# Redesigning a minibinder for a DUF1934 protein

The target was a DUF1934 domain-containing protein from Sporomusaceae.

Target sequence: MNTVTIRVKGTQRDGTGEENAIELVTVGHSQVKNGVYYITYQEHVSGMEGSTTLLKIYSEPASLCLVRMGAFEQKQEFIPGEKTYCTYVTPYGSMKMAVATRLLRISRESTQTTEVEVQYDLEINGHWQSANSLLISVGDC

Starting binder: MPYEIRFLSEKDKKHFEKIVKELEKALKKKGFDKKAIKKLAGQALVGFYWGHYSVLKELIKQQ

Backbone model:
């Protein structure tokens, strides 16, 4: 298990052409086990305190599974060419989320840097919302 | 542990803050808890899809 810097950049472009982008930078841990690349880090944003984020990066076939455990629980698969689902529940309403993954690319530069790019469409309750991307970079501090 | 979330532009930050304010306004009639709204905003910001405001917009629509 290695200590790593994790950078996650998310972008979203909706039907009006409005674009938004956010970046998270944190420190966490990486491990390869049975050919799967695991990345973990703690969440510290309000509403997620006590939650651990786990990224499972699969190479053949390429896919990504996002899992949140602890105080905020969540699971989302990103599988190229497939639509995958989760239910998002709040005290004020719930919604069915769908992710249609168009592209998932994994790049590794030796043992020091891994990059995952995901491009997907987001649907909520059966209606298209946005074209989104994730860029996940994992490397030495 | 270092943990930093940043908007890539001031425009994005103001857009997010506007949506959160709209959600607070929409829920005011139902006796909303400002702490819960702040937690929900944080969860939407980085929780499911990093930078996703669509969840907050849908919640506003459902009110």
């Amino acid at each position: 298990m290695n200590t790593v810097t994790i950078r996650v950049k998310g972008t979203q472009r909706d039907g009006t052409g409005e674009e938004n982008a956010i970046e998270l930078v944190t420190v966490g841990h990486s491990q390869v086990k049975n050919g799967v690349y695991y990345i973990t880090y703690q969440e510290h944003v309000s509403g997620m305190e006590g939650s651990t984020t786990l990224l499972k990066i699969y190479s053949e076939p390429a896919s990504l599974c996002l899992v949140r455990m602890g105080a905020f629980e969540q699971k989302q698969e990103f599988i190229p060419g497939e639509k995958t689902y989760c239910t998002y529940v709040t005290p004020y309403g719930s919604m069915k989320m769908a992710v249609a993954t168009r592209l998932l690319r994994i790049s590794r530069e030796s043992t020091q840097t891994t990059e995952v790019e995901v491009q997907y469409d987001l649907e909520i309750n059966g209606h298209w919302q946005s074209a989104n991307s994730l860029l996940i970079s994992v490397g030495d501090c | 542990m270092p943990y930093e979330i940043r908007f890539l532009s001031e425009k994005d930050k103001k857009h997010f803050e506007k949506i959160v304010k709209e959600l607070e306004k929409a829920l005011k009639k139902k006796g909303f808890d400002k702490k819960a709204i702040k937690k929900l905003a944080g969860q939407a910001l980085v929780g499911f899809y990093w930078g996703h405001y669509s969840v907050l917009k849908e919640l506003i629509k459902q009110q």

All structures here were modeled, and every effect on binding is a computed estimate that has not been tested in an experiment.

## Trial 1: Glu4Lys, Ile5Leu, Leu59Trp

The binder received lysine in place of Glu4, leucine in place of Ile5 and tryptophan in place of Leu59. On the target, Glu4 had paired backbones with Val25, Ile5 had touched Leu24 and Val45, and Leu59 had rested against Gly93 and Met95.

The variant underperformed in silico, so the starting binder remained the working design. Leu5 traded target Val45 for Ile22, Trp59 traded Gly93 for Tyr92, and binder Pro2 lost its backbone pairing with target Val27. The altered shapes may have disturbed the fit.

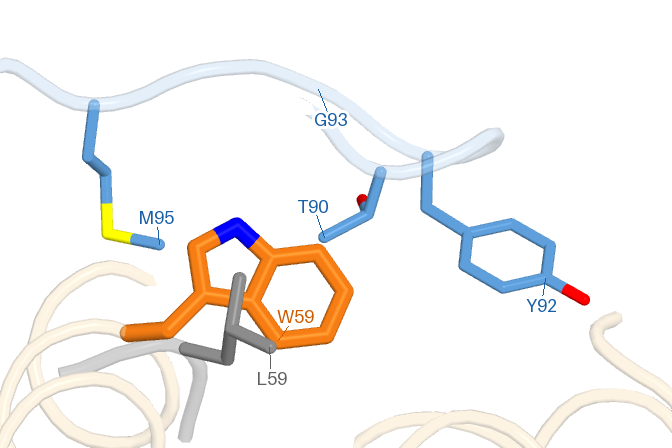
Tryptophan (orange) in place of Leu59 (gray), with target Thr90, Tyr92, Gly93 and Met95 in blue. Here and below, any dashes link polar atoms that lie close in one sampled model; only those that persist from model to model count as bonds in the text.

## Trial 2: Pro2Thr, Tyr3Arg, Asp12Glu

This trial put threonine in place of Pro2, arginine in place of Tyr3 and glutamate in place of Asp12. The old residues had hydrogen-bonded to the target: Pro2 to Thr26 and Val27, Tyr3 to Glu43, and Asp12 to the Ala21 backbone.

The combination was predicted to destabilize the complex severely and was dropped. The binder could not be placed reliably, leaving no contacts to explain the result.

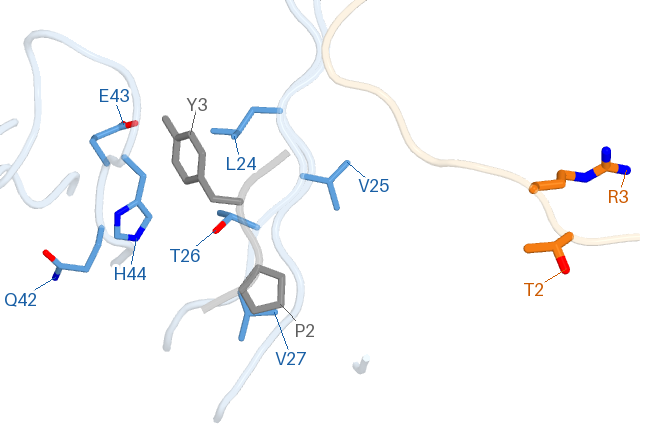
Arginine in place of Tyr3 and threonine in place of Pro2, overlaid on the earlier pose near target Thr26, Val27 and Glu43.

## Trial 3: Asp12Lys

Lysine went in place of Asp12, a first-helix residue that had touched target Asn20 and bonded to the Ala21 backbone.

The mutation was predicted to stabilize the complex and entered the working design. Lys12 formed a salt bridge with target Glu18 and a hydrogen bond to the Glu19 backbone. A positive charge probably suited this acidic stretch better than a negative one.

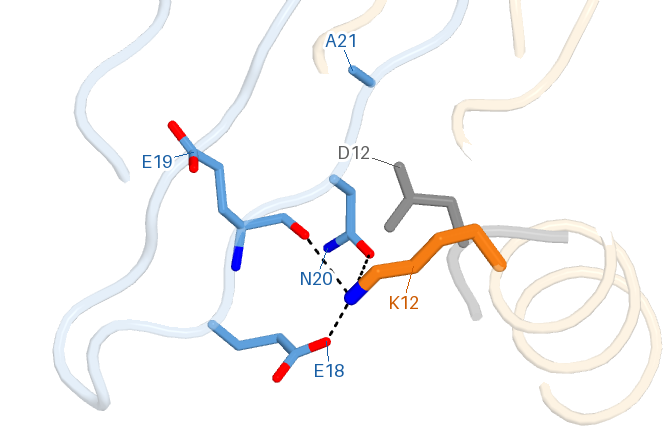
Lysine in place of Asp12, beside target Glu18, Glu19, Asn20 and Ala21.

## Trial 4: Tyr3Val, Gln43Ser, Tyr53His

Next came valine in place of Tyr3, serine in place of Gln43 and histidine in place of Tyr53. Tyr3 had lain against target Leu24 and Glu43 through Val45, Gln43 against target Gly47, Met48 and Phe72, and Tyr53 against target Asn20.

This variant underperformed badly in silico and was discarded. Its position on the target was uncertain, although shortening two well-engaged side chains plausibly removed useful packing.

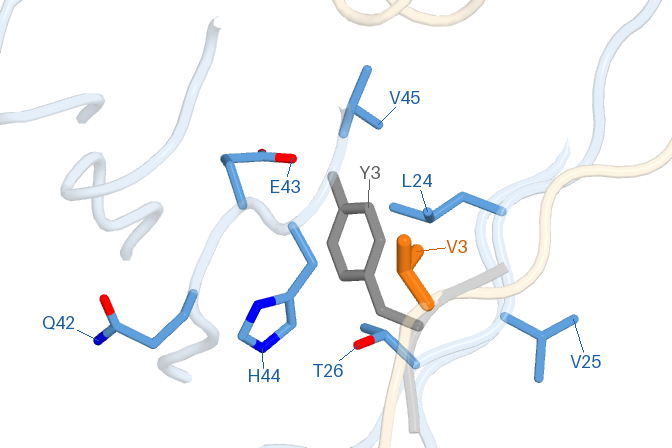
Valine in place of Tyr3, with target Leu24, Glu43, His44 and Val45.

## Trial 5: Phe7His, Ile37Val, Tyr49Phe

The mutations were histidine in place of Phe7, valine in place of Ile37 and phenylalanine in place of Tyr49. Phe7 had touched target Ile22, and Ile37 target Tyr92. Tyr49 had hydrogen-bonded to target Tyr41 amid Leu66, Arg68 and Leu134.

A large predicted destabilization ruled the set out. With no dependable model of the complex, the cause remained unclear.

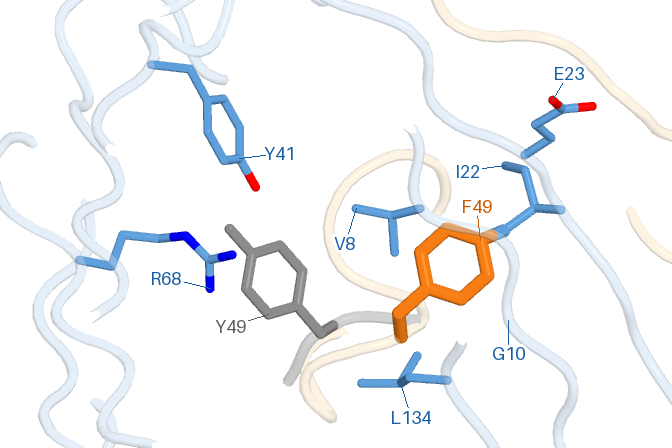
Phenylalanine in place of Tyr49, with target Tyr41, Arg68 and Leu134.

## Trial 6: Lys12Ser, Tyr49Val

Serine in place of Lys12 removed the salt bridge to target Glu18. Valine in place of Tyr49, on the second helix, removed the ring whose hydroxyl could bond to target Tyr41.

The pair outperformed the working design in silico, and both were kept. Ser12 touched target Asn20 and hydrogen-bonded to the Ala21 backbone, while Val49 nestled against target Val8, Ile22 and Leu24. That nonpolar patch seemed a natural match for valine, though neither mutation could be credited alone.

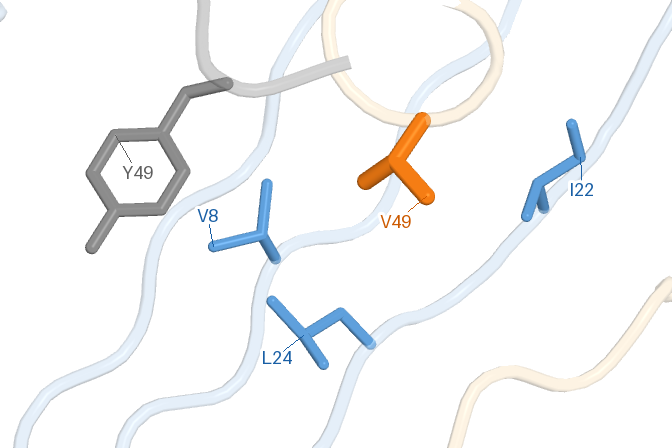
Valine in place of Tyr49 near target Val8, Ile22 and Leu24, with the old binder overlaid on the new pose.

## Trial 7: Leu8Asn, Lys11Glu

The binder took asparagine in place of Leu8 and glutamate in place of Lys11. Leu8, just past the binder's strand, had contacted target Lys9 and Ala21 through Glu23. Lys11 had no lasting partner.

These mutations were predicted to destabilize the complex greatly and were not kept. Asn8 held only target Ala21, preserving the backbone pairing, and Glu11 grazed target Asn20. Lost leucine packing may have mattered, as may extra negative charge near an acidic surface.

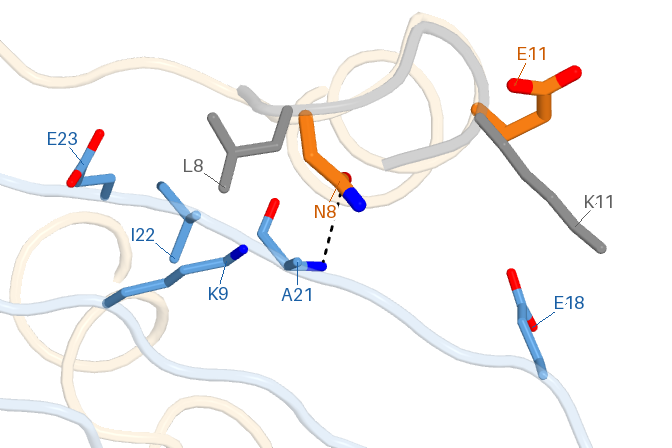
Asparagine in place of Leu8 and glutamate in place of Lys11, with target Lys9, Glu18 and Ala21 through Glu23.

## Trial 8: Ala26Glu, Trp50Glu, His52Gln

Glutamate went in place of both Ala26 and Trp50, and glutamine in place of His52. Ala26 had made no persistent contact. Trp50 had sat among target Val8, Leu55, Leu66, Arg68, Leu134 and Ile136, and His52 had hydrogen-bonded to that arginine.

In silico, the variant underperformed by a wide margin and was dropped. Glu26 found no steady partner, and Gln52 bonded to target Gln74 and Tyr120. Glu50 formed a salt bridge with target Arg68 but lay near the like-charged Glu43. Replacing a large ring with a charge in a mostly hydrophobic pocket was the likeliest cost, though it was not tested separately.

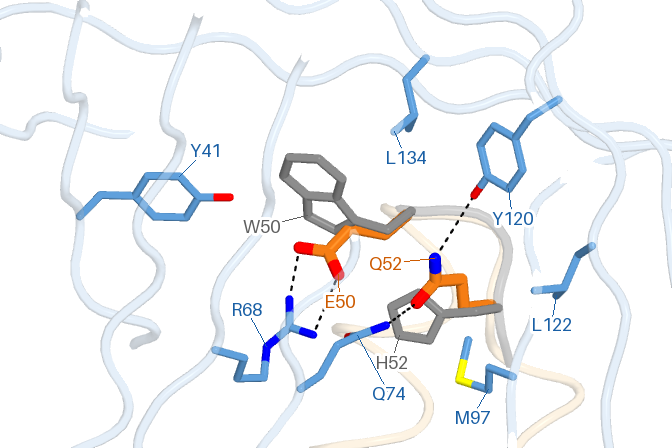
Glutamate in place of Trp50 and glutamine in place of His52, with target Arg68, Gln74, Tyr120 and Leu134.

## Trial 9: Ser12Leu, Leu40Val, Ser54Gln

This trial used leucine in place of Ser12, valine in place of Leu40 and glutamine in place of Ser54. On the target, Ser12 had bonded to Ala21, Leu40 had touched Tyr92, and Ser54 had skimmed Leu122, Ile124 and Gln129.

The set was predicted to destabilize the complex and was left behind. Leu12 touched target Asn20 and Ala21 without the hydrogen bond, Val40 shifted to target Pro91, and Gln54 stayed peripheral. The missing bond may have contributed.

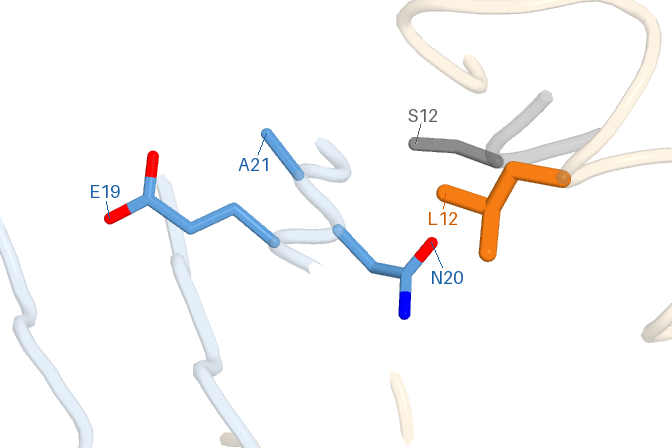
Leucine in place of Ser12, beside target Glu19, Asn20 and Ala21.

## Trial 10: Leu8Val, Ala36Pro, Glu58Met

Valine went in place of Leu8, proline in place of Ala36 and methionine in place of Glu58. Leu8 had spanned target Lys9 and Ala21 through Glu23, while Ala36 had met target Tyr92, and Glu58 target Ile124.

The variant underperformed in silico and was set aside. Pro36 made a backbone hydrogen bond to target Tyr92 and Met58 added target Met95, but Val8 reached only Ala21. The binder's second helix also lost contact with target Val45. These losses perhaps outweighed the gains.

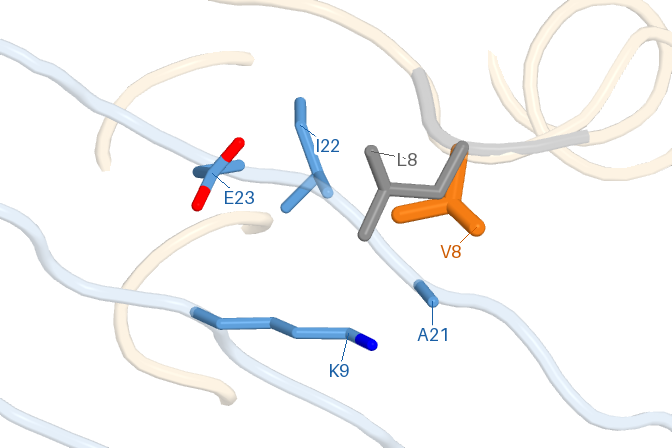
Valine in place of Leu8, with target Lys9, Ala21, Ile22 and Glu23.

## Trial 11: Leu8Ile, Phe48Ile

Isoleucine was tried in place of both Leu8, with its contacts around target Ala21, and Phe48. The latter had leaned on target Asn20 and Ile22 and bonded through its backbone to Gln12.

Together they were predicted to destabilize the complex, and neither was kept. Ile8 retained most of leucine's contacts but lost target Glu23, while Ile48 moved to target Leu66 and Leu134. That move suggested a less favorable seating of the second helix.

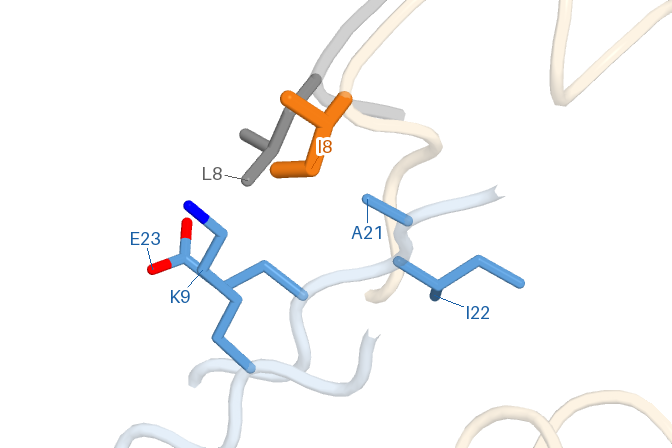
Isoleucine in place of Leu8, with target Lys9, Ala21, Ile22 and Glu23.

## Trial 12: Leu56Ile

The third helix received isoleucine in place of Leu56, which had rested on target Tyr88.

This variant outperformed in silico and became the working design. Ile56 still touched Tyr88. Binder Tyr53 gained contact with target Gln12, while binder Gly51 lost a backbone hydrogen bond to target Asn132. The contacts did not clearly explain the gain.

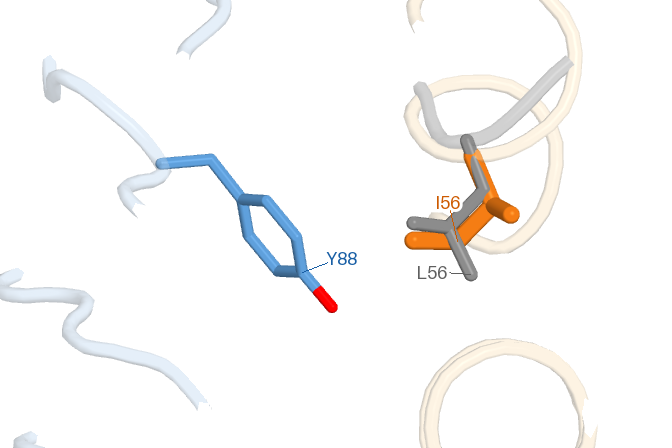
Isoleucine in place of Leu56, beside target Tyr88.

## Trial 13: Lys18Arg

Arginine went in place of Lys18, a first-helix residue without a regular target partner.

Predicted stability was essentially unchanged, so lysine stayed. Arg18 formed a salt bridge with target Glu18, but such pairs often gain little when water competes for both charges, which may have applied here.

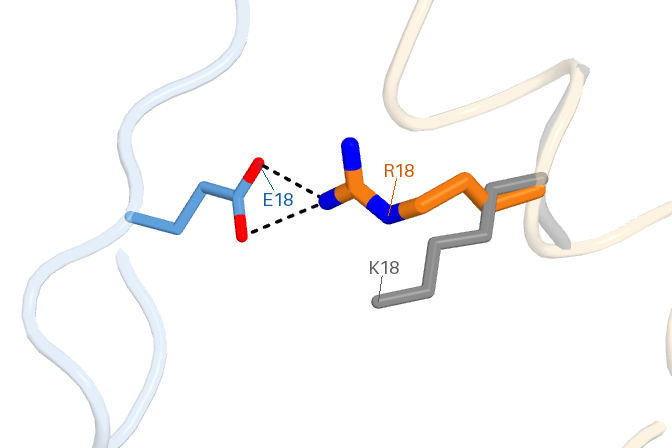
Arginine in place of binder Lys18, near target Glu18.

## Trial 14: Lys39Gln

The second helix took glutamine in place of Lys39, which had touched target Gly47.

The variant performed about as well as the working design in silico and was not adopted. Gln39 kept that contact and also reached target Tyr92 with a hydrogen bond. The bond may simply have replaced one to water.

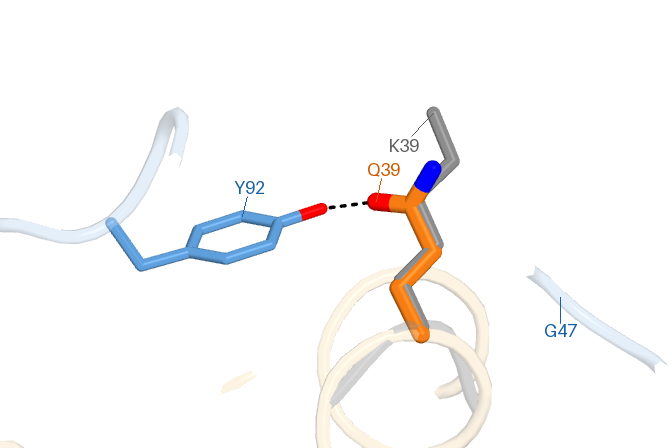
Glutamine in place of Lys39, with target Gly47 and Tyr92.

## Trial 15: Ser12Ile

Isoleucine was put in place of Ser12, which had touched target Asn20 and hydrogen-bonded to the Ala21 backbone.

This single mutation was predicted to destabilize the complex sharply and was rejected. Ile12 touched both residues, but its side chain could not form the bond, and binder Leu8 lost target Ile22 and Glu23. The same losses had accompanied Leu12 in trial 9. Since the long lysine had been accommodated, the trouble was probably branched, nonpolar bulk more than size alone.

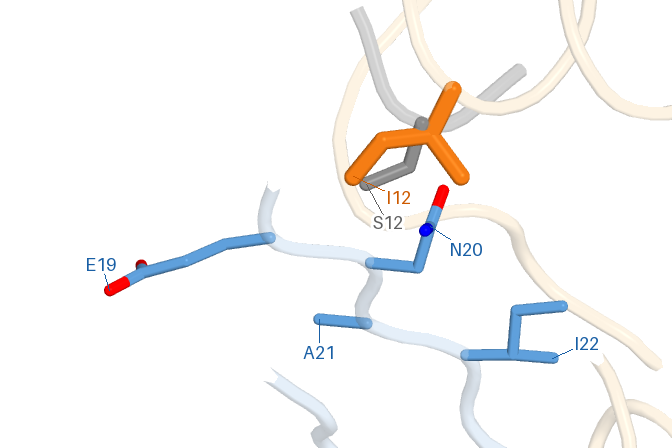
Isoleucine in place of Ser12, with target Glu19 through Ile22.

## Trial 16: Leu59Gln

Glutamine went in place of Leu59, which had lain along target Gly93, Ser94 and Met95.

The mutation underperformed in silico, and leucine stayed. Gln59 kept target Met95 and bonded to Thr90, but binder Gln43 and His52 lost hydrogen bonds to target Tyr88 and Arg68, respectively. Taken with the tryptophan in trial 1, this suggested a preference for a medium-sized hydrophobic residue.

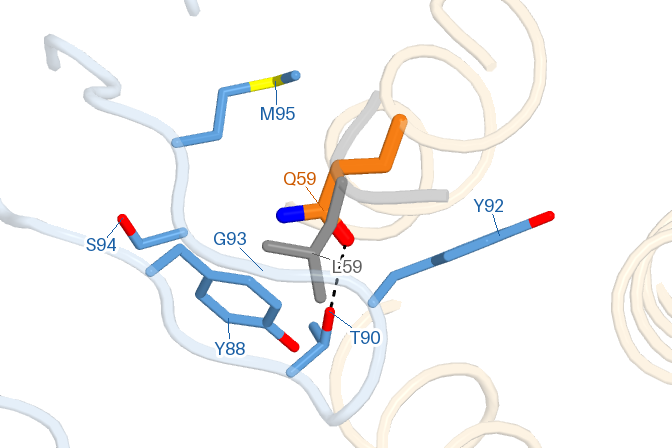
Glutamine in place of Leu59, with target Tyr88, Thr90 and Gly93 through Met95.

## Trial 17: Glu4Lys

Lysine in place of Glu4 returned on its own, at the strand position paired with target Val25.

The predicted effect was neutral, and glutamate remained. Lys4 kept the pairing, presumably because it needed only backbone atoms. This pointed to the other mutations as the cause of trial 1's setback, although the working design had since changed.

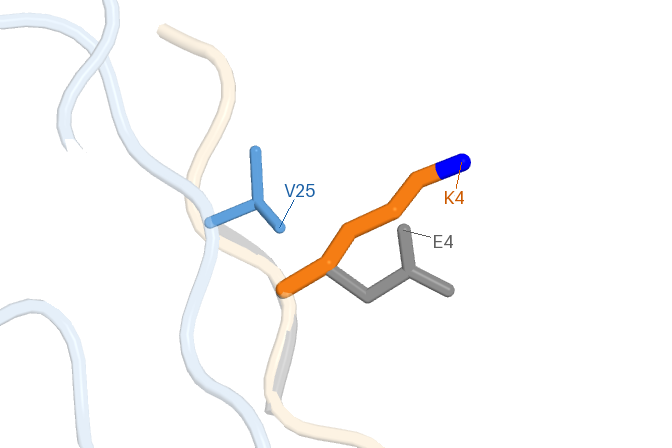
Lysine in place of Glu4, beside target Val25.

## Trial 18: Met1Glu, Lys39Gln, Phe48Tyr

The binder received glutamate in place of Met1, glutamine in place of Lys39 and tyrosine in place of Phe48. On the target, Met1 had touched Val27, Lys39 had met Gly47, and Phe48 had contacted Asn20 and Ile22.

The combination was predicted to stabilize the complex, and all three were kept. Glu1 hydrogen-bonded to target His44, Gln39 again bonded to target Tyr92, and Tyr48 retained target Ile22. Because Gln39 alone had been neutral, the gain probably involved Glu1, Tyr48 or their interplay with it.

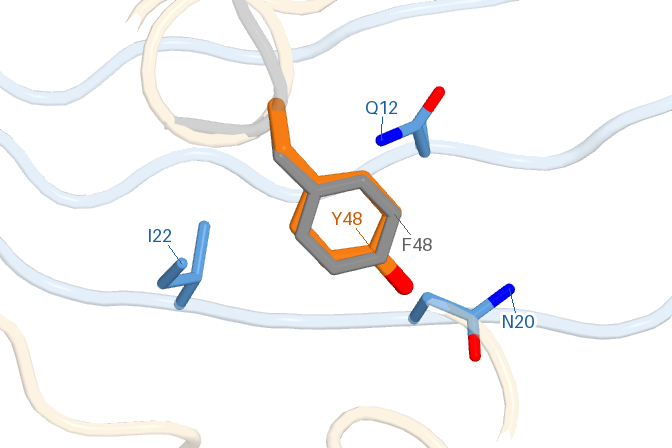
Tyrosine in place of Phe48, with target Gln12, Asn20 and Ile22.

## The final design

Trial 18 gave the best design, which far outperformed the starting binder in silico. It carried Glu1, Ser12, Gln39, Tyr48, Val49 and Ile56.

Final sequence: EPYEIRFLSEKSKKHFEKIVKELEKALKKKGFDKKAIKQLAGQALVGYVWGHYSVIKELIKQQ

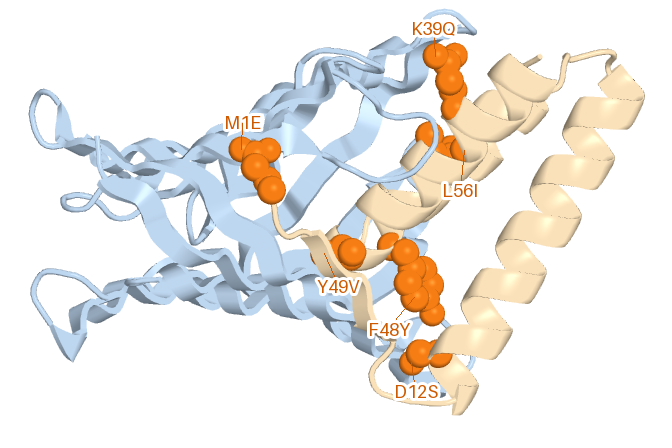
The final complex, with the target in pale blue, the binder in pale orange and side chains that differ from the start as orange spheres.

## What this target wants from a binder

The predictions favored a binder strand paired with the target backbone from Ala21 to Val27. Binder position 4 accepted either charge, whereas every variant replacing Tyr3 or Leu8 lost ground, always alongside other mutations. Binder position 12 did best with a side chain able to donate a hydrogen bond to the target backbone, as serine and lysine did.

On the binder's helices, the favored arrangement had an aromatic ring at 48, a compact valine at 49 against target Val8, Ile22 and Leu24, and Trp50 in the pocket lined by target Leu55, Leu66 and Leu134. Isoleucine at 56 met target Tyr88, and leucine at 59 covered target Gly93 through Met95.

The models argued against branched hydrophobic residues at binder position 12 and glutamine at 59, and less directly against shortening Leu8 or putting a negative charge at 50. An added salt bridge from position 18 or hydrogen bond from 39 brought no clear predicted benefit by itself.